The target was an EthD domain-containing protein from Botrytis.

Target sequence: MSPQLEKVLKLTSFRYKRPEYSDKEFHDFCTDHGLKAAKIQQRHGALKIAQYHTPPACKKLLTDMIPFALQPGWALEEHDLMVQVWVRTTNDMAAIFTDPEFQMLVGGSTPEVQDKAHITAGWEEVFVEDNKIVECPFPPYEERSAVGAGSALFGLDKIAEGTKI

Starting minibinder sequence: MEELEELMFEAHESGSPEVALLAGQFYFAFNQAKNRGDYKKAEKILERAIKILRKEIKEVEEAQQ

Predicted starting complex, target first:
Amino acid sequence: MSPQLEKVLKLTSFRYKRPEYSDKEFHDFCTDHGLKAAKIQQRHGALKIAQYHTPPACKKLLTDMIPFALQPGWALEEHDLMVQVWVRTTNDMAAIFTDPEFQMLVGGSTPEVQDKAHITAGWEEVFVEDNKIVECPFPPYEERSAVGAGSALFGLDKIAEGTKI
Amino acid sequence: MEELEELMFEAHESGSPEVALLAGQFYFAFNQAKNRGDYKKAEKILERAIKILRKEIKEVEEAQQ
């Protein structure tokens, strides 16, 4: 069986520590919480789930040990955690977000984490893996940007209006 | 609170992904208000969530007749 490139949808969220908590408290919580969430996401077909932890100590590594990576006019990102989920389609993502166990876990009391969050969606292109150039063709932008599209699922205006207080 | 959690499962079981998402968003908003210490707002969100979810679930069930 020959390996095949699979088009995947990647969702990335950026999370922020509340100042009342230590970096250790926040990042230990994030790991524990992520392990619990991963079980739910996996059963709905998540292909990969990863956390990228960026506390001040790691940001200090950038400024102290590799300052040349911060070019003129660039800024350090302020997020403390990035959560990354890879799924095949928006339907898989919908199955995750409609699962009440997931909703209770992710939407439950998380005093370590700010309400502030940023979220992105997109695709991933890998050029080097395990110190090897990845030799693969990249289709036109129009095809790449359509990654993960599923059926139209939501009346988004109704949902947004229902939660306004 | 236990009522909202029960309605989240009922919303999921209704078969409407839209109502299930709405339930999750109410749960999220309630806990965010509570985490900020805005308990008055959290109570208002909870009351609204219960009222709206009961109505939406009933509407989905009636449409399946």

All structures and effects described here were computed, and none was measured in an experiment.

The first trial put serine in place of the binder's Tyr27, on helix 2, and threonine in place of Ile45, on helix 3. Tyr27 had covered the target's Gln103, Met104, Gly107 and Gly108, while Ile45 met its Ile165. Predicted binding was reduced. Threonine kept that contact, but serine only grazed Gln103 and Gly107, so losing the broad ring was the likelier cause.

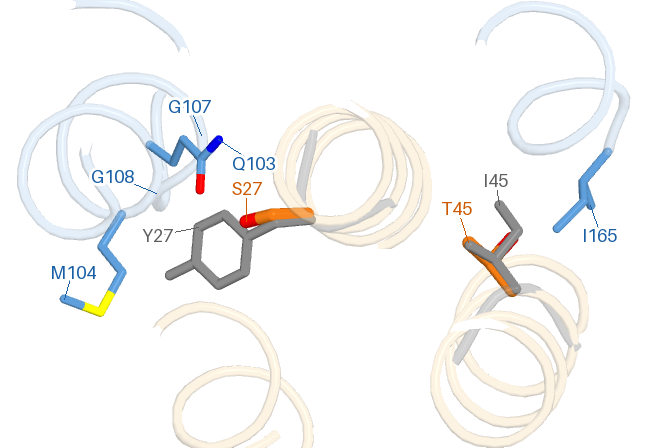
Serine in place of Tyr27 and threonine in place of Ile45, with old side chains gray, new ones orange and the target's Gln103, Met104, Gly107, Gly108 and Ile165 blue. The close-ups each come from a single predicted structure, whose polar contacts are dashed; a bond that most other predictions lack is treated as absent in the text.

Trial 2 combined valine in place of Met8, isoleucine in place of both Pro17 and Val19, and leucine in place of Phe26. Met8, on helix 1, had touched the target's Gln103 and Met104, Pro17 had brushed Thr98, Phe26 had met Gly162, and Val19 had no regular partner. The set was predicted to be damaging. Ile17 reached the target's Phe154 and Leu26 kept Gly162, but the short Val8 traded Met104 for Pro100, possibly a poor exchange.

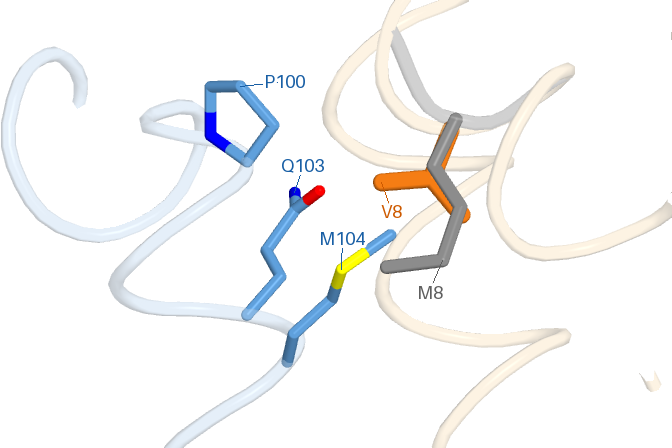
Valine in place of Met8, beside the target's Pro100, Gln103 and Met104.

Trial 3 tested glycine in place of Leu22, which had rested against the target's Gly162. Predicted binding was essentially unchanged, and the replacement was not kept. Glycine merely brushed the target's Ile159, suggesting that the leucine had contributed little.

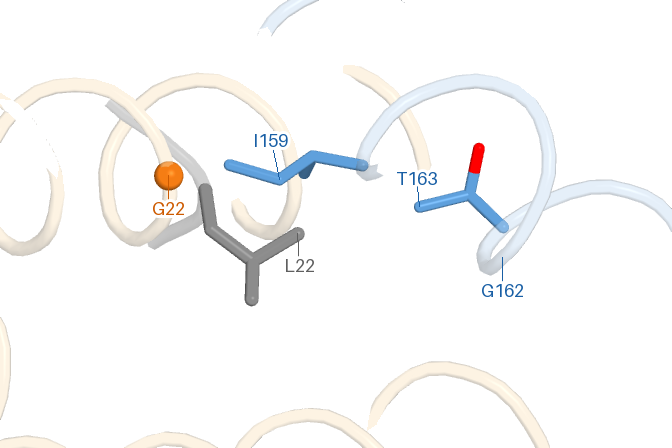
Glycine in place of Leu22, near the target's Ile159, Gly162 and Thr163.

Trial 4 placed aspartate in place of Tyr27 and valine in place of Ile45, revisiting the contacts with the target's Gln103 to Gly108 stretch and Ile165. Predicted binding was greatly reduced, and no reliable complex emerged. Aspartate is short and costly to bury, so it probably suited Tyr27's uncharged patch poorly.

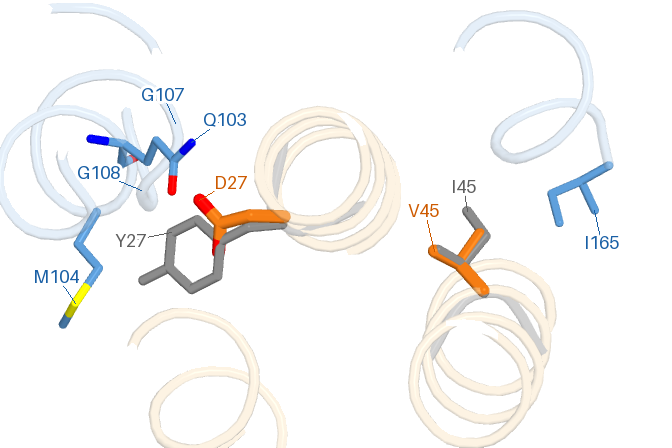
Aspartate in place of Tyr27 and valine in place of Ile45, overlaid on the earlier pose near the target's Met104, Gly107 and Ile165.

Trial 5 brought valine in place of Ala20, histidine in place of Phe28, glycine in place of Asn31 and tryptophan in place of Asn35. Ala20 had touched the target's Thr98 and made a backbone hydrogen bond with Gln103. Phe28 had met Val106 and Gly107, Asn31 had bonded to Gly107's backbone, and Asn35 had skimmed Arg18 and the Ser109 to Pro111 loop. The combination was predicted to be severely damaging. The binder's placement became uncertain, perhaps because Asn31's bond was removed or the larger residues crowded the interface.

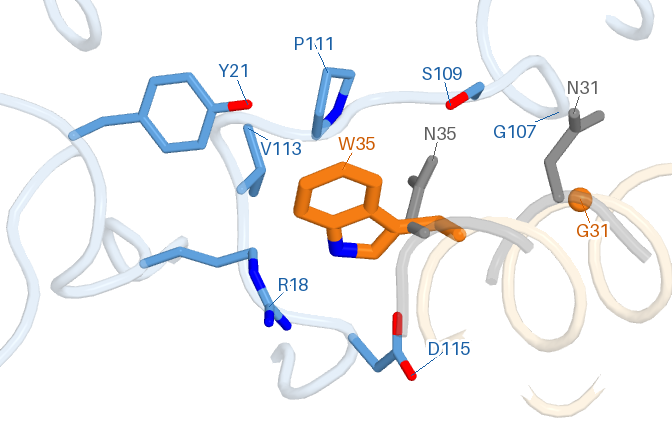
Tryptophan in place of Asn35 and glycine in place of Asn31, with the target's Arg18, Gly107, Ser109 and Pro111.

Trial 6 paired valine in place of Pro17 with aspartate in place of Asn35. The old residues had only lightly touched the target, at Thr98 and around Ser109 respectively. Predicted binding was improved, making this the best design so far. Val17 stayed marginal, but Asp35 hydrogen-bonded to the target's Ser109 and the backbone of Thr110, as a carboxylate readily does with hydroxyls and backbone amides. The binder's His12 also gained a bond to the target's Thr98 backbone.

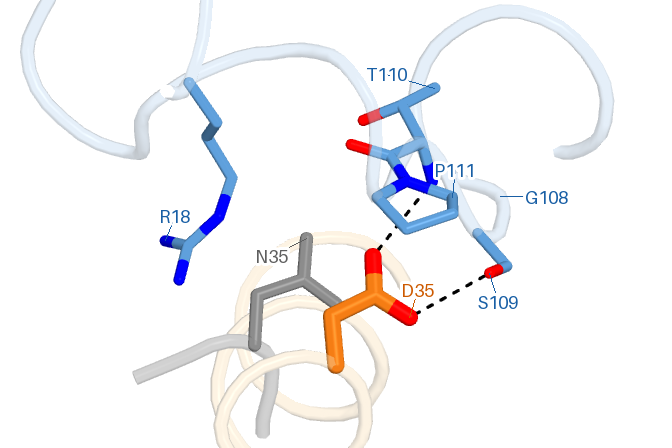
Aspartate in place of Asn35, beside the target's Arg18, Ser109, Thr110 and Pro111.

In trial 7, leucine in place of Asp35 altered that partner of the target's Ser109 and Thr110. The replacement was predicted to be damaging. Leucine leaned on the target's Pro111, but its side chain cannot form hydrogen bonds, and nonpolar contact apparently did not compensate.

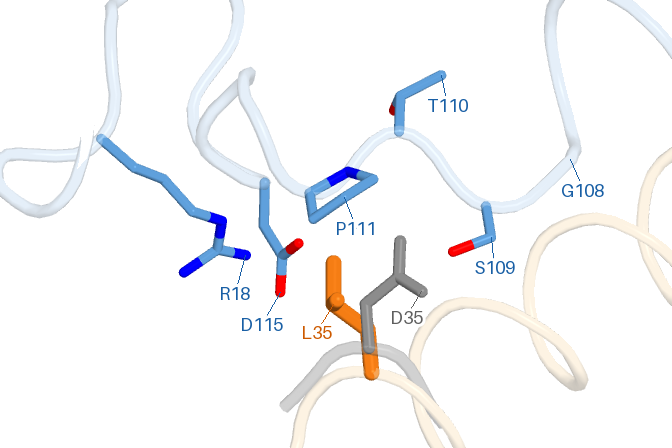
Leucine in place of Asp35, beside the target's Ser109, Thr110 and Pro111.

Trial 8 used lysine in place of Glu18, proline in place of Tyr27, aspartate in place of Asn31 and leucine in place of Gln32. Glu18 had no lasting contact in this design, Tyr27 and Asn31 had shared the target's Gly107 and Gly108, and Gln32 had touched Asp115. Predicted binding was sharply reduced, leaving no dependable pose. Proline could have distorted helix 2, and aspartate lacks Asn31's hydrogen-bond donor, but these effects could not be separated.

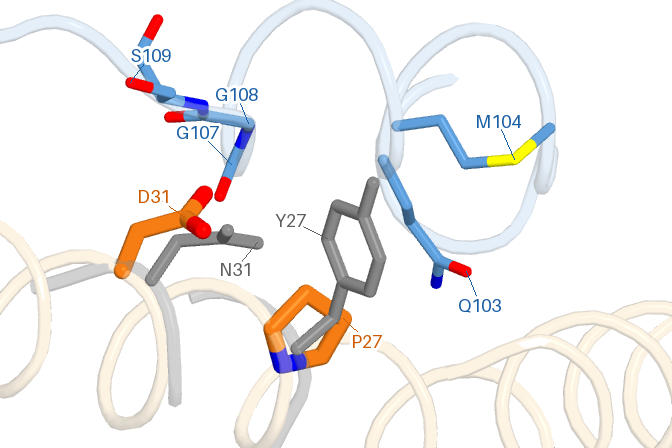
Proline in place of Tyr27 and aspartate in place of Asn31, overlaid on the earlier pose near the target's Met104, Gly107 and Gly108.

Trial 9 examined tyrosine in place of Leu21, which had nestled against the target's Phe97 and Thr98. This reduced predicted binding. Tyrosine met the target's Phe154 instead, and His12 lost its bond to the target's Thr98. The larger ring probably fitted poorly and shifted the binder.

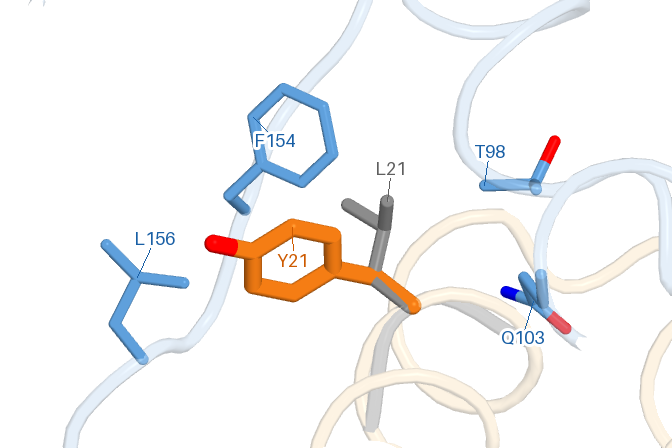
Tyrosine in place of Leu21, with the old binder overlaid on the new pose near the target's Thr98 and Phe154.

Trial 10 introduced arginine in place of Glu18, which had no persistent partner, and lysine in place of Ala20, next to the target's Thr98 and Gln103. The pair was predicted to be highly damaging. Arginine grazed the target's Phe154, lysine retained alanine's contacts, and His12's bond to the target's Thr98 disappeared. The contacts did not explain so large an effect.

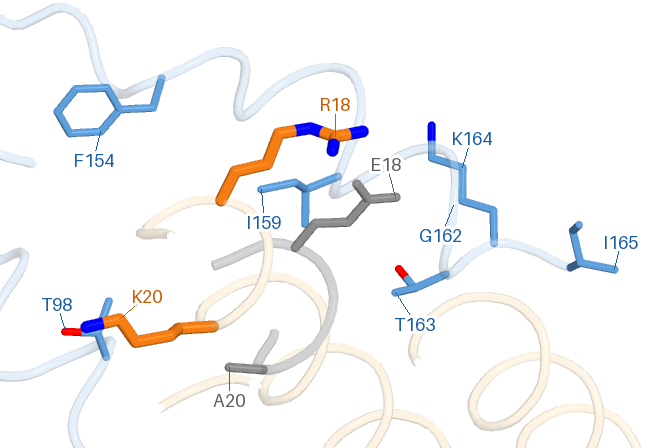
Lysine in place of Ala20 and arginine in place of Glu18, near the target's Thr98, Phe154 and Ile159.

Trial 11 put alanine in place of Phe28, whose ring had lain against the target's Gly107. The replacement was predicted to be advantageous and was carried forward. Alanine hardly reached Gly107, and some other contacts were lost, so the contacts offered no clear explanation. Removing the ring may have let helix 2 settle more comfortably.

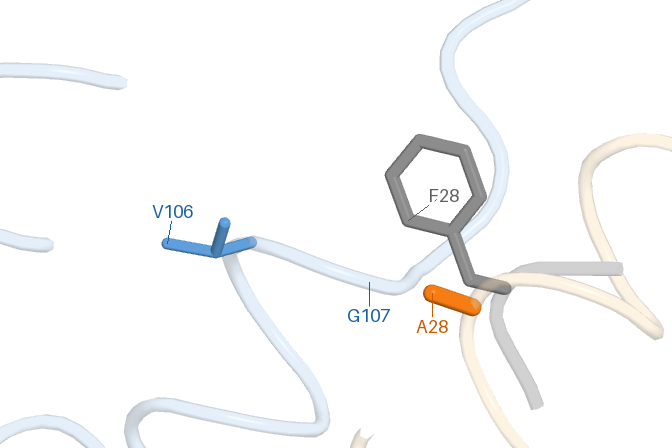
Alanine in place of Phe28, beside the target's Val106 and Gly107.

Trial 12 tried arginine in place of Lys55, a helix 3 residue with no consistent target contact. It was predicted to be tolerated but was not adopted. Arginine preserved the charge and likewise found no partner, which probably explained the neutral result.

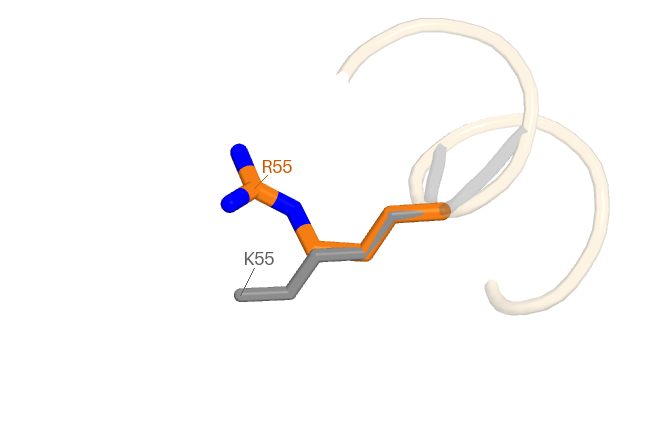
Arginine in place of Lys55, with the old binder overlaid on the new pose and no target residue close enough to draw.

Trial 13 set lysine in place of Gly24, which had just touched the target's Gln103. Predicted binding was drastically reduced, and the binder could not be placed reliably. Helix 2 probably passed too close to the target here to admit a large side chain.

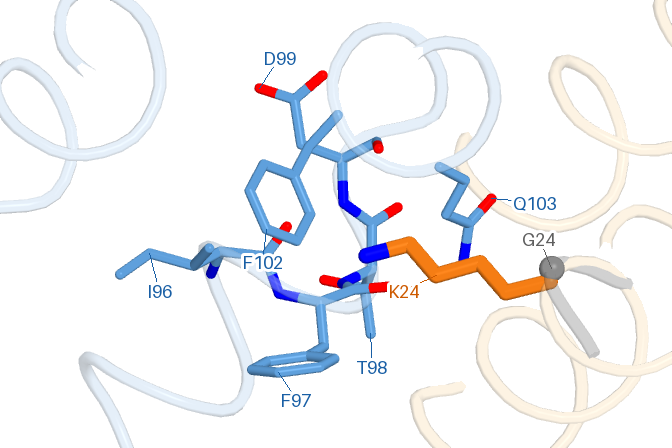
Lysine in place of Gly24, overlaid on the earlier pose near the target's Phe97, Thr98 and Gln103.

Trial 14 combined aspartate in place of Glu5, valine in place of Leu21, tyrosine in place of Gly24 and lysine in place of Arg36. On the target, Glu5 had touched Met104, Leu21 had met Phe97 and Thr98, and Gly24 had brushed Gln103. Arg36 had formed a salt bridge with Asp115 and bonded to Val113's backbone, despite lying near the like-charged Arg18. The set was predicted to be very damaging. Asp5 kept its contact, and Lys36 kept the salt bridge but not the backbone bond. Val21 moved to the target's Phe154 and Ile159, while Tyr24 pressed on Phe97, Gln103 and Val106. Bulk at position 24 was again a plausible culprit.

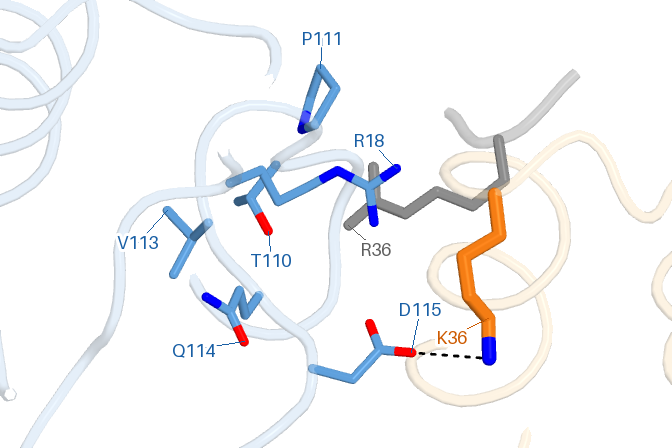
Lysine in place of Arg36, near the target's Arg18, Val113 and Asp115.

Trial 15 put glutamine in place of Met1, leucine in place of Met8, tyrosine in place of Phe9 and serine in place of Ala20. Met1 had no stable contact. Met8 and Phe9 had together covered the target's Pro100, Gln103 and Met104, and Ala20 had adjoined Thr98 and Gln103. Predicted binding was improved, and all four were kept. Each held the same partners, while His12 bonded to the target's Thr98, Leu21 reached Phe154 and Tyr27 regained Gln103. These similarly sized residues may have refined the fit, though none could be credited alone.

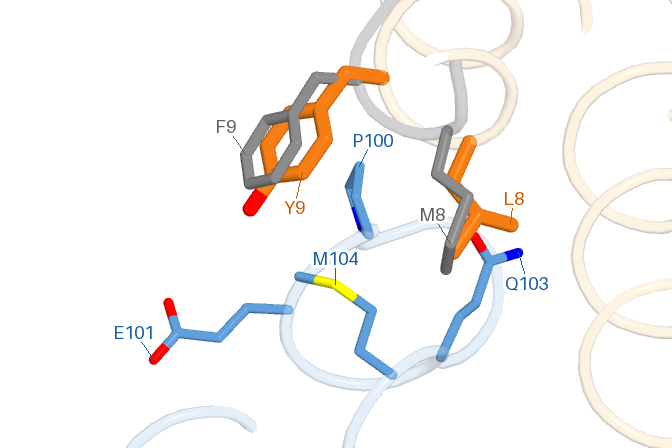
Leucine in place of Met8 and tyrosine in place of Phe9, against the target's Pro100, Gln103 and Met104.

Trial 16 tested glutamine in place of His12, histidine in place of Glu18, glutamate in place of Leu22 and lysine in place of Arg48. His12 had bonded to the target's Thr98 backbone, and Arg48 to the backbone of Glu161 and Lys164. Glu18 had skimmed Phe154 and Gly155, and Leu22 had touched Lys158. Together the replacements reduced predicted binding. His18 reached the target's Ile159, but Gln12 kept only Pro100, and Glu22 and Lys48 had no steady partners. The missing hydrogen bonds probably contributed.

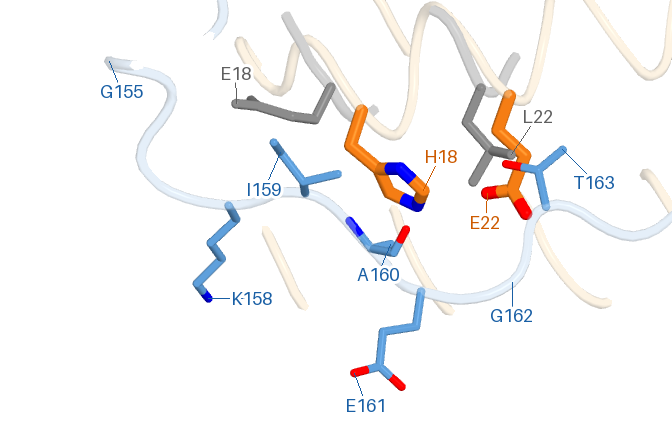
Histidine in place of Glu18 and glutamate in place of Leu22, near the target's Gly155, Lys158 and Ile159.

Trial 17 paired lysine in place of His12, the partner of the target's Thr98 and Pro100, with aspartate in place of Gln25, which had rested on Ile159. Predicted binding was heavily reduced, with no trustworthy arrangement. Both replacements put charge beside nonpolar surface, and either might have been responsible.

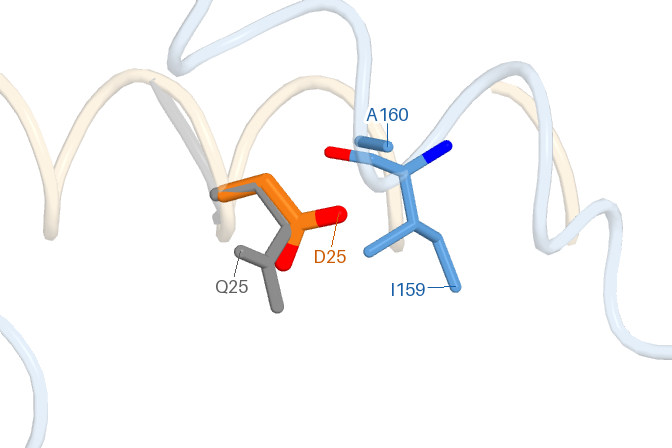
Aspartate in place of Gln25, overlaid on the earlier pose beside the target's Ile159 and Ala160.

Trial 18 restored asparagine in place of Asp35, which had bonded to the target's Ser109 and Thr110. The reversal was predicted to be damaging. Asparagine touched only the target's Pro111, and the neighboring Arg36 lost its bond to the target's Val113. Because the two side chains are nearly the same size, this pointed to the carboxylate itself, perhaps aided by the target's positive Arg18.

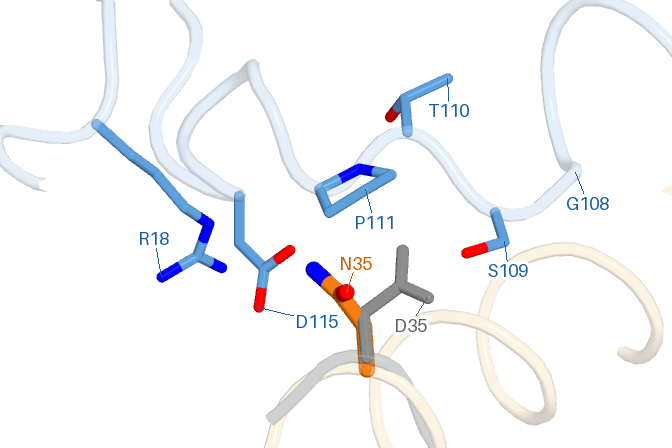
Asparagine in place of Asp35, beside the target's Arg18, Ser109, Thr110 and Pro111.

Trial 19 used tyrosine in place of Leu21, isoleucine in place of Leu22, histidine in place of Phe26 and proline in place of Glu56. Leu21 had contacted the target's Phe97, Thr98, Phe154 and Ile159. Leu22 had touched Lys158, Phe26 had met Gly162, and Glu56 had formed a salt bridge with Lys158. Predicted binding was much reduced, and the pose was unresolved. Tyr21 had already fared poorly alone, and proline would remove the salt bridge and could kink helix 3.

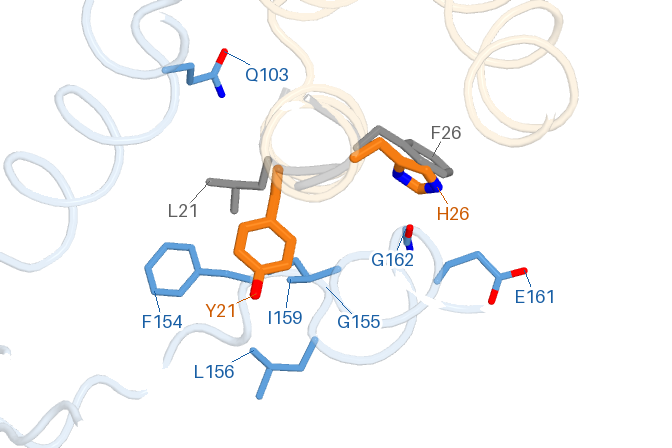
Tyrosine in place of Leu21 and histidine in place of Phe26, overlaid on the earlier pose near the target's Phe154, Ile159 and Gly162.

The best design overall came from trial 15, with predicted binding greatly improved over the start. It carried Gln1, Leu8, Tyr9, Val17, Ser20, Ala28 and Asp35.

Final sequence: QEELEELLYEAHESGSVEVSLLAGQFYAAFNQAKDRGDYKKAEKILERAIKILRKEIKEVEEAQQ

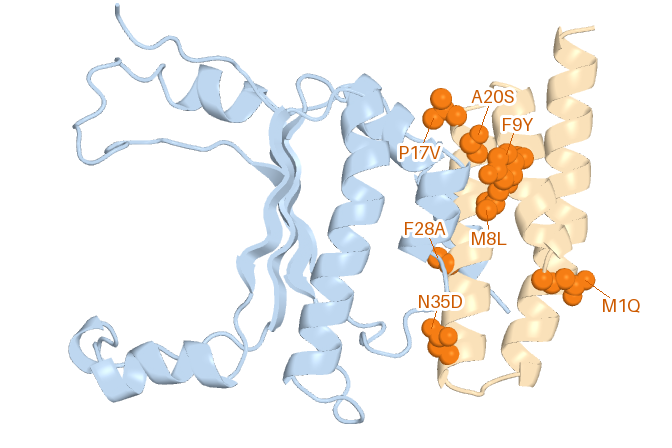
The final complex, with the target pale blue, the binder pale orange and side chains that differ from the start as orange spheres.

For this target, the predictions favored a close fit along binder helix 2. Single replacements supported leucine at position 21 against the target's Phe97 and Thr98, glycine at 24, alanine over phenylalanine at 28, and aspartate at 35 for the target's Ser109 and Thr110. Binder positions 22 and 55 appeared more permissive.

Combined replacements suggested, less firmly, that the binder needed Leu8, Tyr9 and Tyr27 over the target's Pro100 to Gly107 surface, and a small residue at position 20. They also favored keeping His12, Asn31, Arg36 and Arg48 to bond with the target's backbone, and Arg36 and Glu56 to pair with its Asp115 and Lys158. The predictions argued against bulk at positions 20 and 24, tyrosine at 21, charge beside nonpolar patches, and proline in the middle of a helix.